User: The target is acyl carrier protein from Actinomycetes.

Target sequence: MPDLPSELTSILTANFDVPDAEISPGRSLNDLGIDSVATVELADLLQQQYRITIDDEELSTNNTVEQLIGLVAAKTDGT

Starting minibinder: PSPAEQVRRAAAEFRRLKRERGFESIEDLVRVATDLLAELPPSIPAELREQLIKRVESAGRRLKRKGNSPEELRRLAERVESLMLAFAKLLARQ

This is the structural model for those sequences.
């Protein structure tokens, strides 16, 4: 797997206008300005890019960047 | 009719317009999508509708900055339709 944390950081900065300097493992999506609608969009992008399935309950604005990375890593591990 | 069903109807109308007339530009695509979302009844939470409209507009701005091809405009239309359907799923879980 390529550097997943770097890839996810790039998605947040490029598609959600999150300042790179604000992204750290303990920050929640909500802290980064990613609201409920943006979280749905983020989930859709990740499902398409990594060919994975993310259920509605698995990702929310309360999840941290570290949790986001772990979610995607766990679902792509068997690819 | 539920809020989710109202959004699904808007998404279906967007899909019909995408198929039957297409879009002439990023601006045309964004306006069609946002007009459909603006017509949703007040039972749709205004804050969530505004968030969805902002996501559509942001996607259009990003594509416009990069320059685009007809192929990328088509992909934007597919992404906007998918976002509307995902929004319907969010509302169904509320």
């Amino acid at each position: 797997m390529p550097d997943l944390p770097s890839e996810l950081t790039s998605i947040l900065t490029a598609n959600f206008d999150v300042p790179d300097a604000e992204i750290s493992p303990g920050r929640s999506l909500n802290d980064l300005g990613i609201d409920s609608v943006a979280t749905v969009e983020l989930a859709d992008l990740l499902q398409q890019q990594y060919r994975i399935t993310i259920d509605d309950e698995e990702l929310s604005t309360n999840n941290t960047v570290e949790q986001l990375i772990g979610l995607v890593a766990a679902k792509t591990d068997g690819t | 009719p539920s809020p989710a069903e109202q959004v699904r109807r808007a998404a279906a109308e967007f899909r019909r317009l995408k198929r039957e007339r297409g879009f002439e530009s990023i601006e045309d695509l964004v306006r069609v999508a946002t007009d459909l979302l603006a017509e949703l009844p007040p039972s749709i939470p205004a804050e969530l509708r505004e968030q969805l409209i902002k996501r559509v507009e942001s996607a259009g701005r990003r594509l416009k900055r990069k320059g685009n091809s007809p192929e990328e405009l088509r992909r934007l239309a597919e992404r906007v339709e998918s976002l509307m359907l995902a929004f319907a799923k969010l509302l169904a879980r509320q």

Model: All structures and binding outcomes here are computer predictions, not measurements.

User: What does K89T do in the binder's helix 4, where the lysine grazes target D56?

Model: It is predicted to be neutral, so the starting design remains the running best. T89 has no lasting target contact, and binder A86 loses touch with target V40.

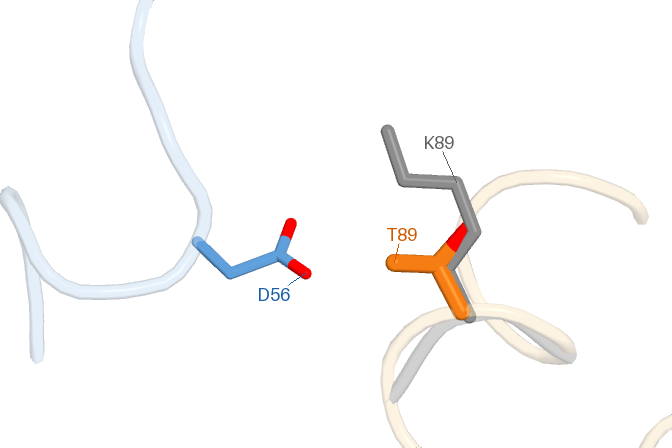
K89T near target D56, with the old side chain gray, the new one orange and target residues blue. Here and below, any dashes link polar atoms that lie close in one sampled model; the text follows the consensus of the predictions, so the two can differ.

User: Binder R55, in helix 3, rests against target A38 and forms a salt bridge with target E41. What about R55D?

Model: The calculation disfavors it. No reliable binding arrangement emerges, plausibly because aspartate replaces the attraction to E41 with repulsion.

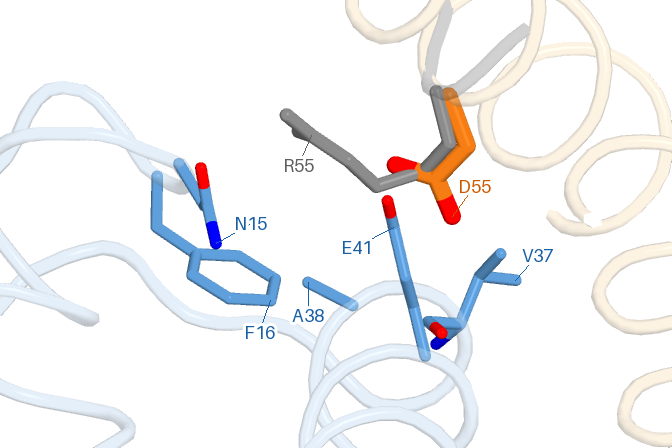
R55D overlaid on the earlier pose, near target A38 and E41.

User: How does L48H with R79A fare? L48 in helix 3 brushes target V37, and R79 in helix 4 salt-bridges target E41.

Model: This design ranks worse, and its placement is uncertain. Losing the salt bridge may matter, but neither mutation is isolated.

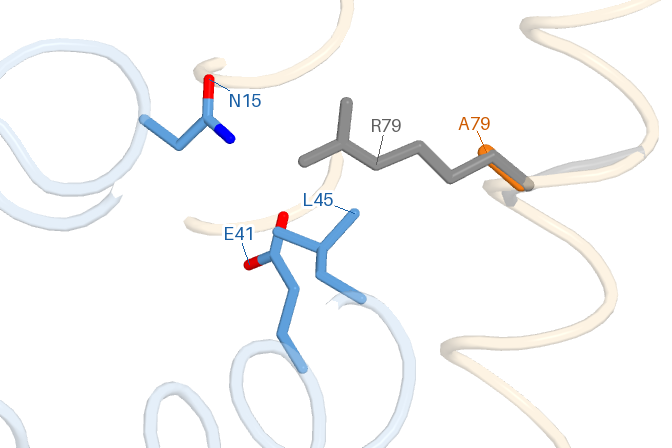
R79A overlaid on the earlier pose, near target N15, E41 and L45.

User: What if R55L puts leucine beside target A38 and E41?

Model: That is predicted to be deleterious, with no dependable pose. A nonpolar side chain probably cannot replace arginine's charge pairing.

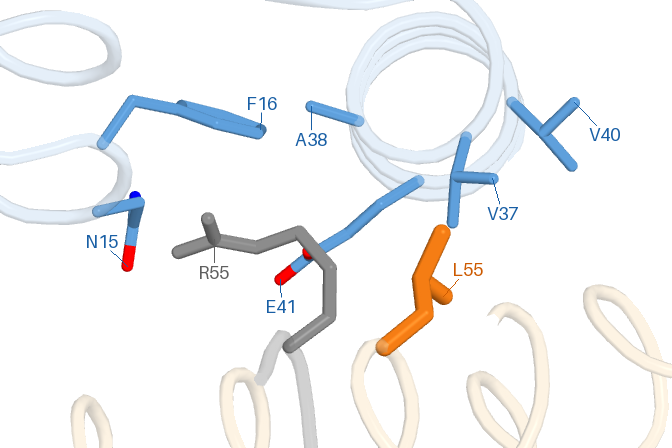
R55L with target F16, A38 and E41.

User: And R55L with R79H, S82R and A86E? Both original arginines pair with target E41, while in helix 4, S82 skims target D44 and A86 meets target V40.

Model: The combination is disfavored, and the binding geometry is unresolved. Removing E41's partners while adding an acid nearby may contribute.

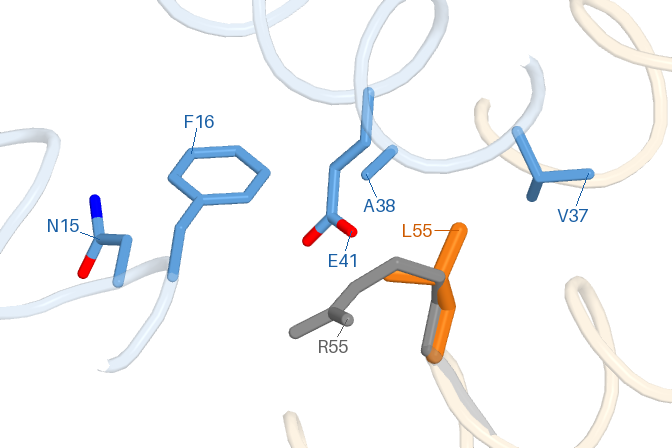
R55L overlaid on the earlier pose, near target A38 and E41.

User: Binder L83, in helix 4, lies against target E41. What does L83A do?

Model: It ranks better and becomes the running best. A83 only brushes target V37 and E41, and binder A86 now reaches E41, although binder Q51 and L52 lose their V37 contacts. The smaller side chain may relieve crowding around E41.

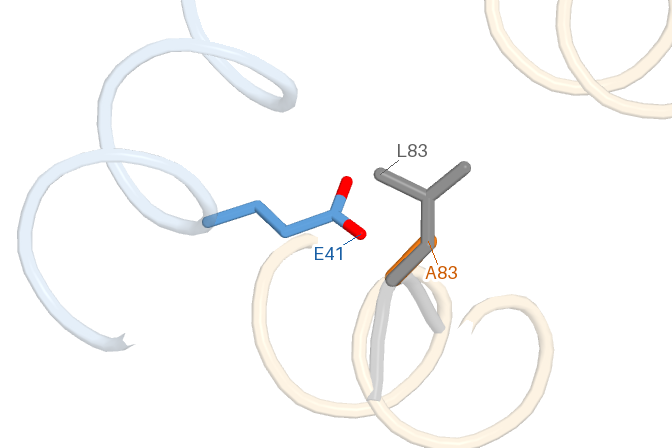
L83A beside target E41, with the old binder overlaid on the new pose.

User: Binder L48 now has no stable target contact. What about L48Y?

Model: The design ranks worse. Y48 does reach target S36, so the contacts do not explain the decline.

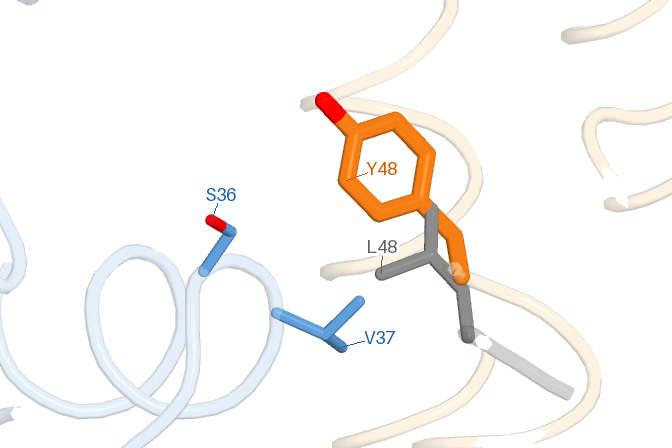
L48Y with target S36 and V37.

User: Consider R55V and R62N in helix 3, plus A86I and R93D in helix 4. The arginines salt-bridge target E41, D17 and D56 respectively, and A86 touches target V40 and E41.

Model: The calculation strongly disfavors this set and gives no trustworthy pose. Stripping positive charge from a surface facing acidic residues is a likely cause, though individual effects are unknown.

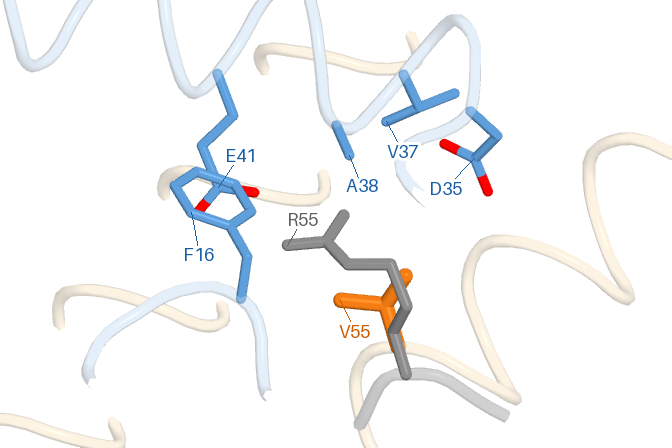
R55V overlaid on the earlier pose, near target D35, A38 and E41.

User: What does L52A do in helix 3, where the leucine no longer holds a target contact?

Model: It is predicted to be beneficial and joins L83A in the running best. A52 grazes target V37, while binder Q51 settles against V37 and hydrogen-bonds to the target backbone at S36 and V37. Trimming the leucine may give its neighbor room to approach.

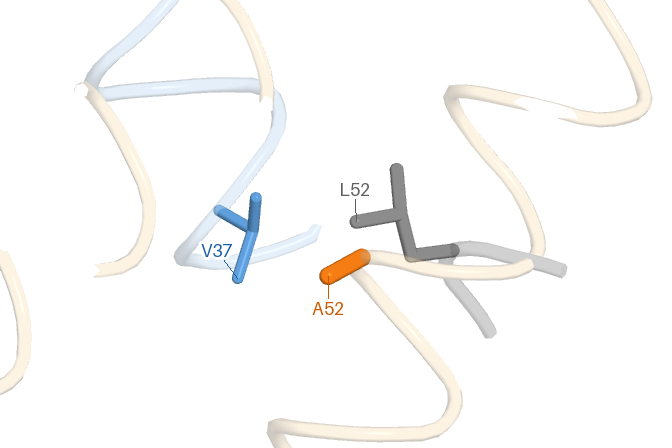
L52A beside target V37.

User: How about R79L with K89E? R79 now lightly touches target N15 and E41, while K89 lies on target V40 and salt-bridges target D44.

Model: The pair ranks far worse and cannot be placed with confidence. Glutamate may repel D44, and leucine removes further positive charge, but their effects cannot be separated.

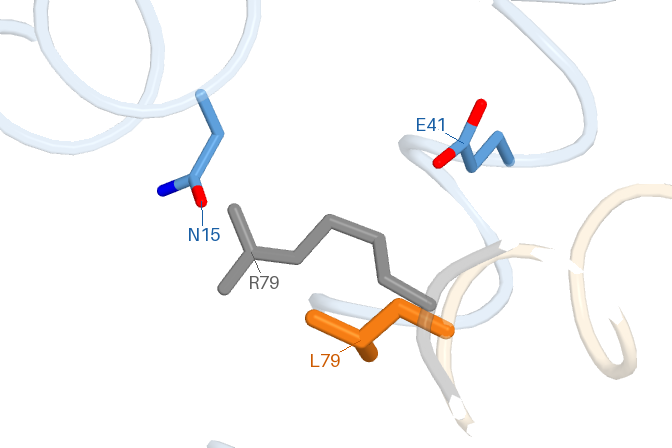
R79L overlaid on the earlier pose, near target N15 and E41.

User: What about K54V with L90T? K54 in helix 3 salt-bridges target D35, and L90 in helix 4 covers target S36, V37 and V40.

Model: Together they are predicted to be strongly deleterious. V54 loses the bridge, T90 keeps S36 and V37 but misses V40, and binder Q51 loses its hydrogen bond to S36. Reduced charge pairing and nonpolar coverage could both contribute.

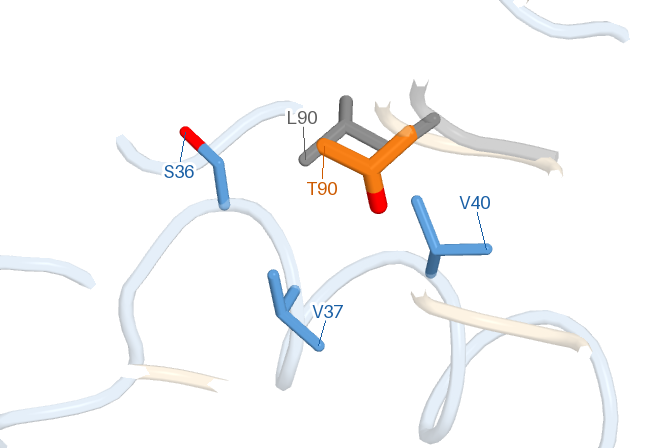
L90T with target S36, V37 and V40.

User: And L37V, A52L, S82P and A83F? Binder L37, in helix 2, and S82 lack steady contacts. Both alanines skim target V37, and A83 also skims target E41.

Model: This design is heavily disfavored. L52 reaches target V37, and F83 meets target V37, V40 and E41. However, binder Q51 loses its hydrogen bond to target S36, and binder R62 and A86 no longer rest on target D17 and V40, respectively. Added bulk may wedge the surfaces apart, and proline may distort helix 4.

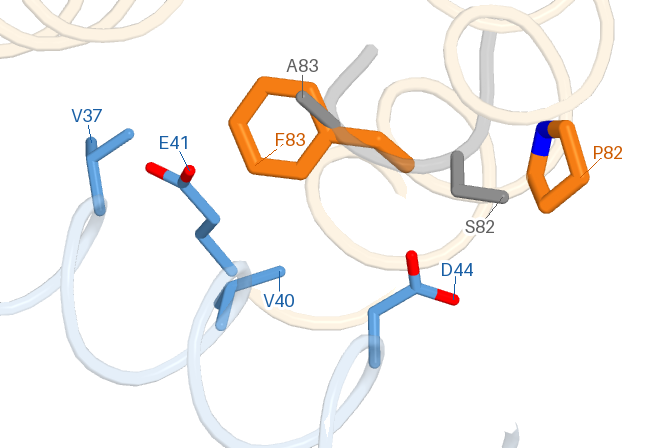
A83F and S82P near target V37, V40, E41 and D44, with the old binder overlaid on the new pose.

User: What happens with R79Y and A86Y? R79 brushes target N15 and E41, and A86 sits against target V40 and E41.

Model: They rank much worse, leaving the pose uncertain. Tyrosine may be too large for position 86, though losing the arginine could also matter.

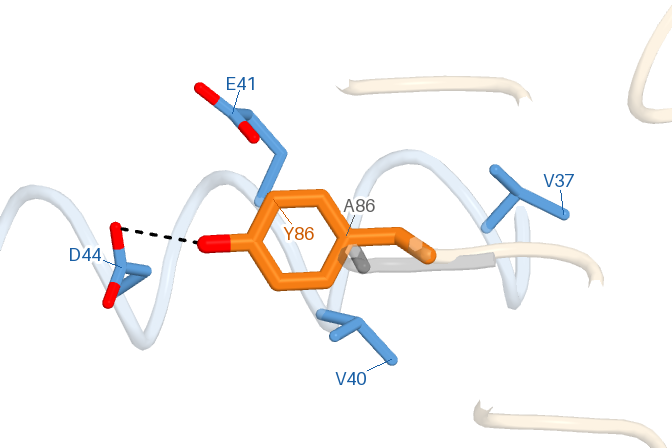
A86Y with target V37, V40, E41 and D44.

User: What about L90S alone, at the leucine covering target S36, V37 and V40?

Model: It is strongly disfavored, and no reliable complex emerges. Serine is probably too small and polar to shield those valines, consistent with the design containing L90T.

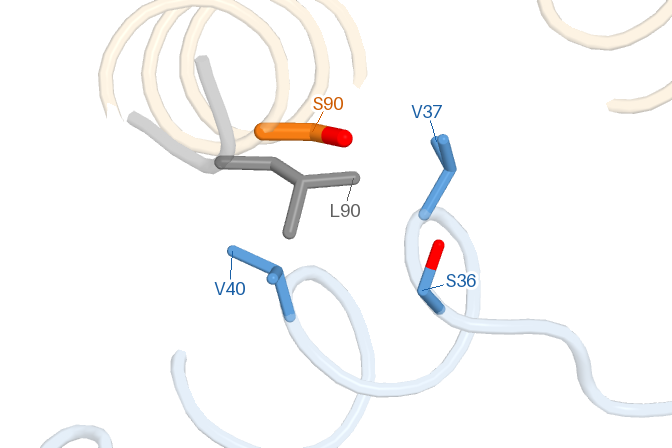
L90S with target S36, V37 and V40.

User: How does D28E with L48Y fare? D28 in helix 2 has no lasting target contact, and L48 now grazes target V37.

Model: The calculation favors the pair, and both enter the running best. Y48 leans on target S36, while E28 makes no steady contact. L48Y ranks worse alone before L52A, so the smaller residue at 52 may help accommodate tyrosine, but D28E could also account for the difference.

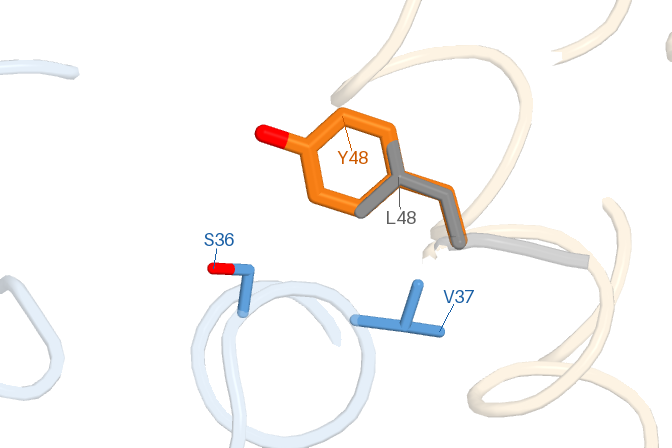
L48Y with target S36 and V37.

User: What does R55K do? The arginine now salt-bridges target E41, rests on target F16 and A38, and hydrogen-bonds to the backbone of target N15.

Model: It is predicted to be highly deleterious, with no settled pose. Charge alone seems insufficient: arginine's longer reach and branched tip probably link E41 and N15 in a way lysine, leucine and aspartate cannot.

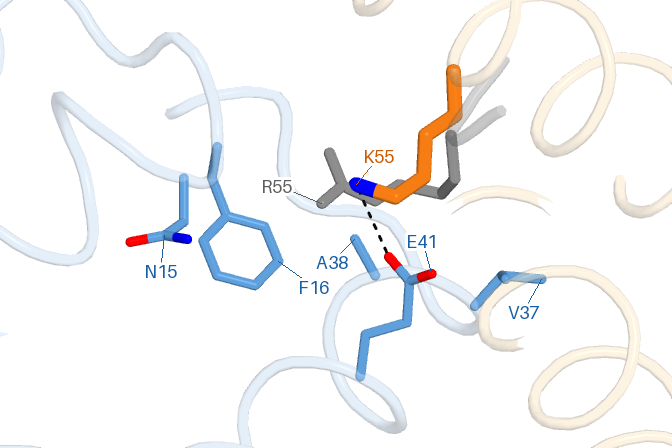
R55K with target N15, F16, A38 and E41.

User: What about E13R in helix 1, S43E in a loop, and R74A and L85A in helix 4? None of the original residues steadily contacts the target.

Model: This design ranks better and becomes the running best. The new residues also lack steady contacts, but binder R79 gains a salt bridge to target E41, and binder S82 gains a hydrogen bond to it. The effect appears indirect, and no single mutation can be credited.

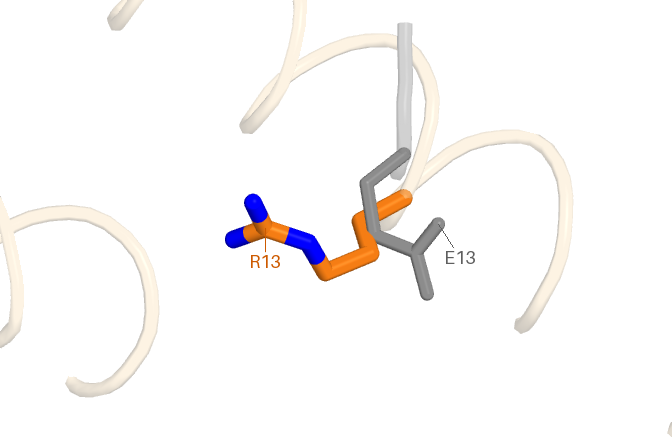
E13R, with no target residue close enough to be drawn.

User: Which design is best overall?

Model: The one carrying E13R, D28E, S43E, L48Y, L52A, R74A, L83A and L85A. It ranks far better than the start and has a confidently predicted interface.

Its sequence: PSPAEQVRRAAARFRRLKRERGFESIEELVRVATDLLAELPPEIPAEYREQAIKRVESAGRRLKRKGNSPEELARLAERVESAMAAFAKLLARQ

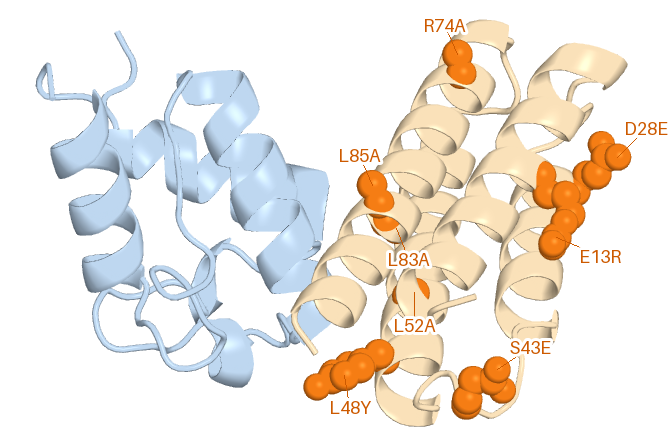
The final complex, with the target pale blue, the binder pale orange and side chains differing from the start as orange spheres.

User: What does this target want from a binder?

Model: The predictions favor positive side chains on helices 3 and 4 facing the target's acids. Binder K54 pairs with target D35, R62 with target D17, K89 with target D44, R93 with target D56, and R55 and R79 with target E41. The evidence is clearest at 55, where even lysine is disfavored.

At target V37 and V40, they favor nonpolar cover from binder L90, with F87 also on V37 and Q51 hydrogen-bonding to the adjacent target backbone. Alanine is preferred to leucine at binder positions 52 and 83, apparently allowing a closer fit.

They argue against replacing R55 or putting a small polar residue at 90. Less directly, the combined mutations caution against acids facing the target's acids, bulk at binder positions 83 and 86, and proline within helix 4.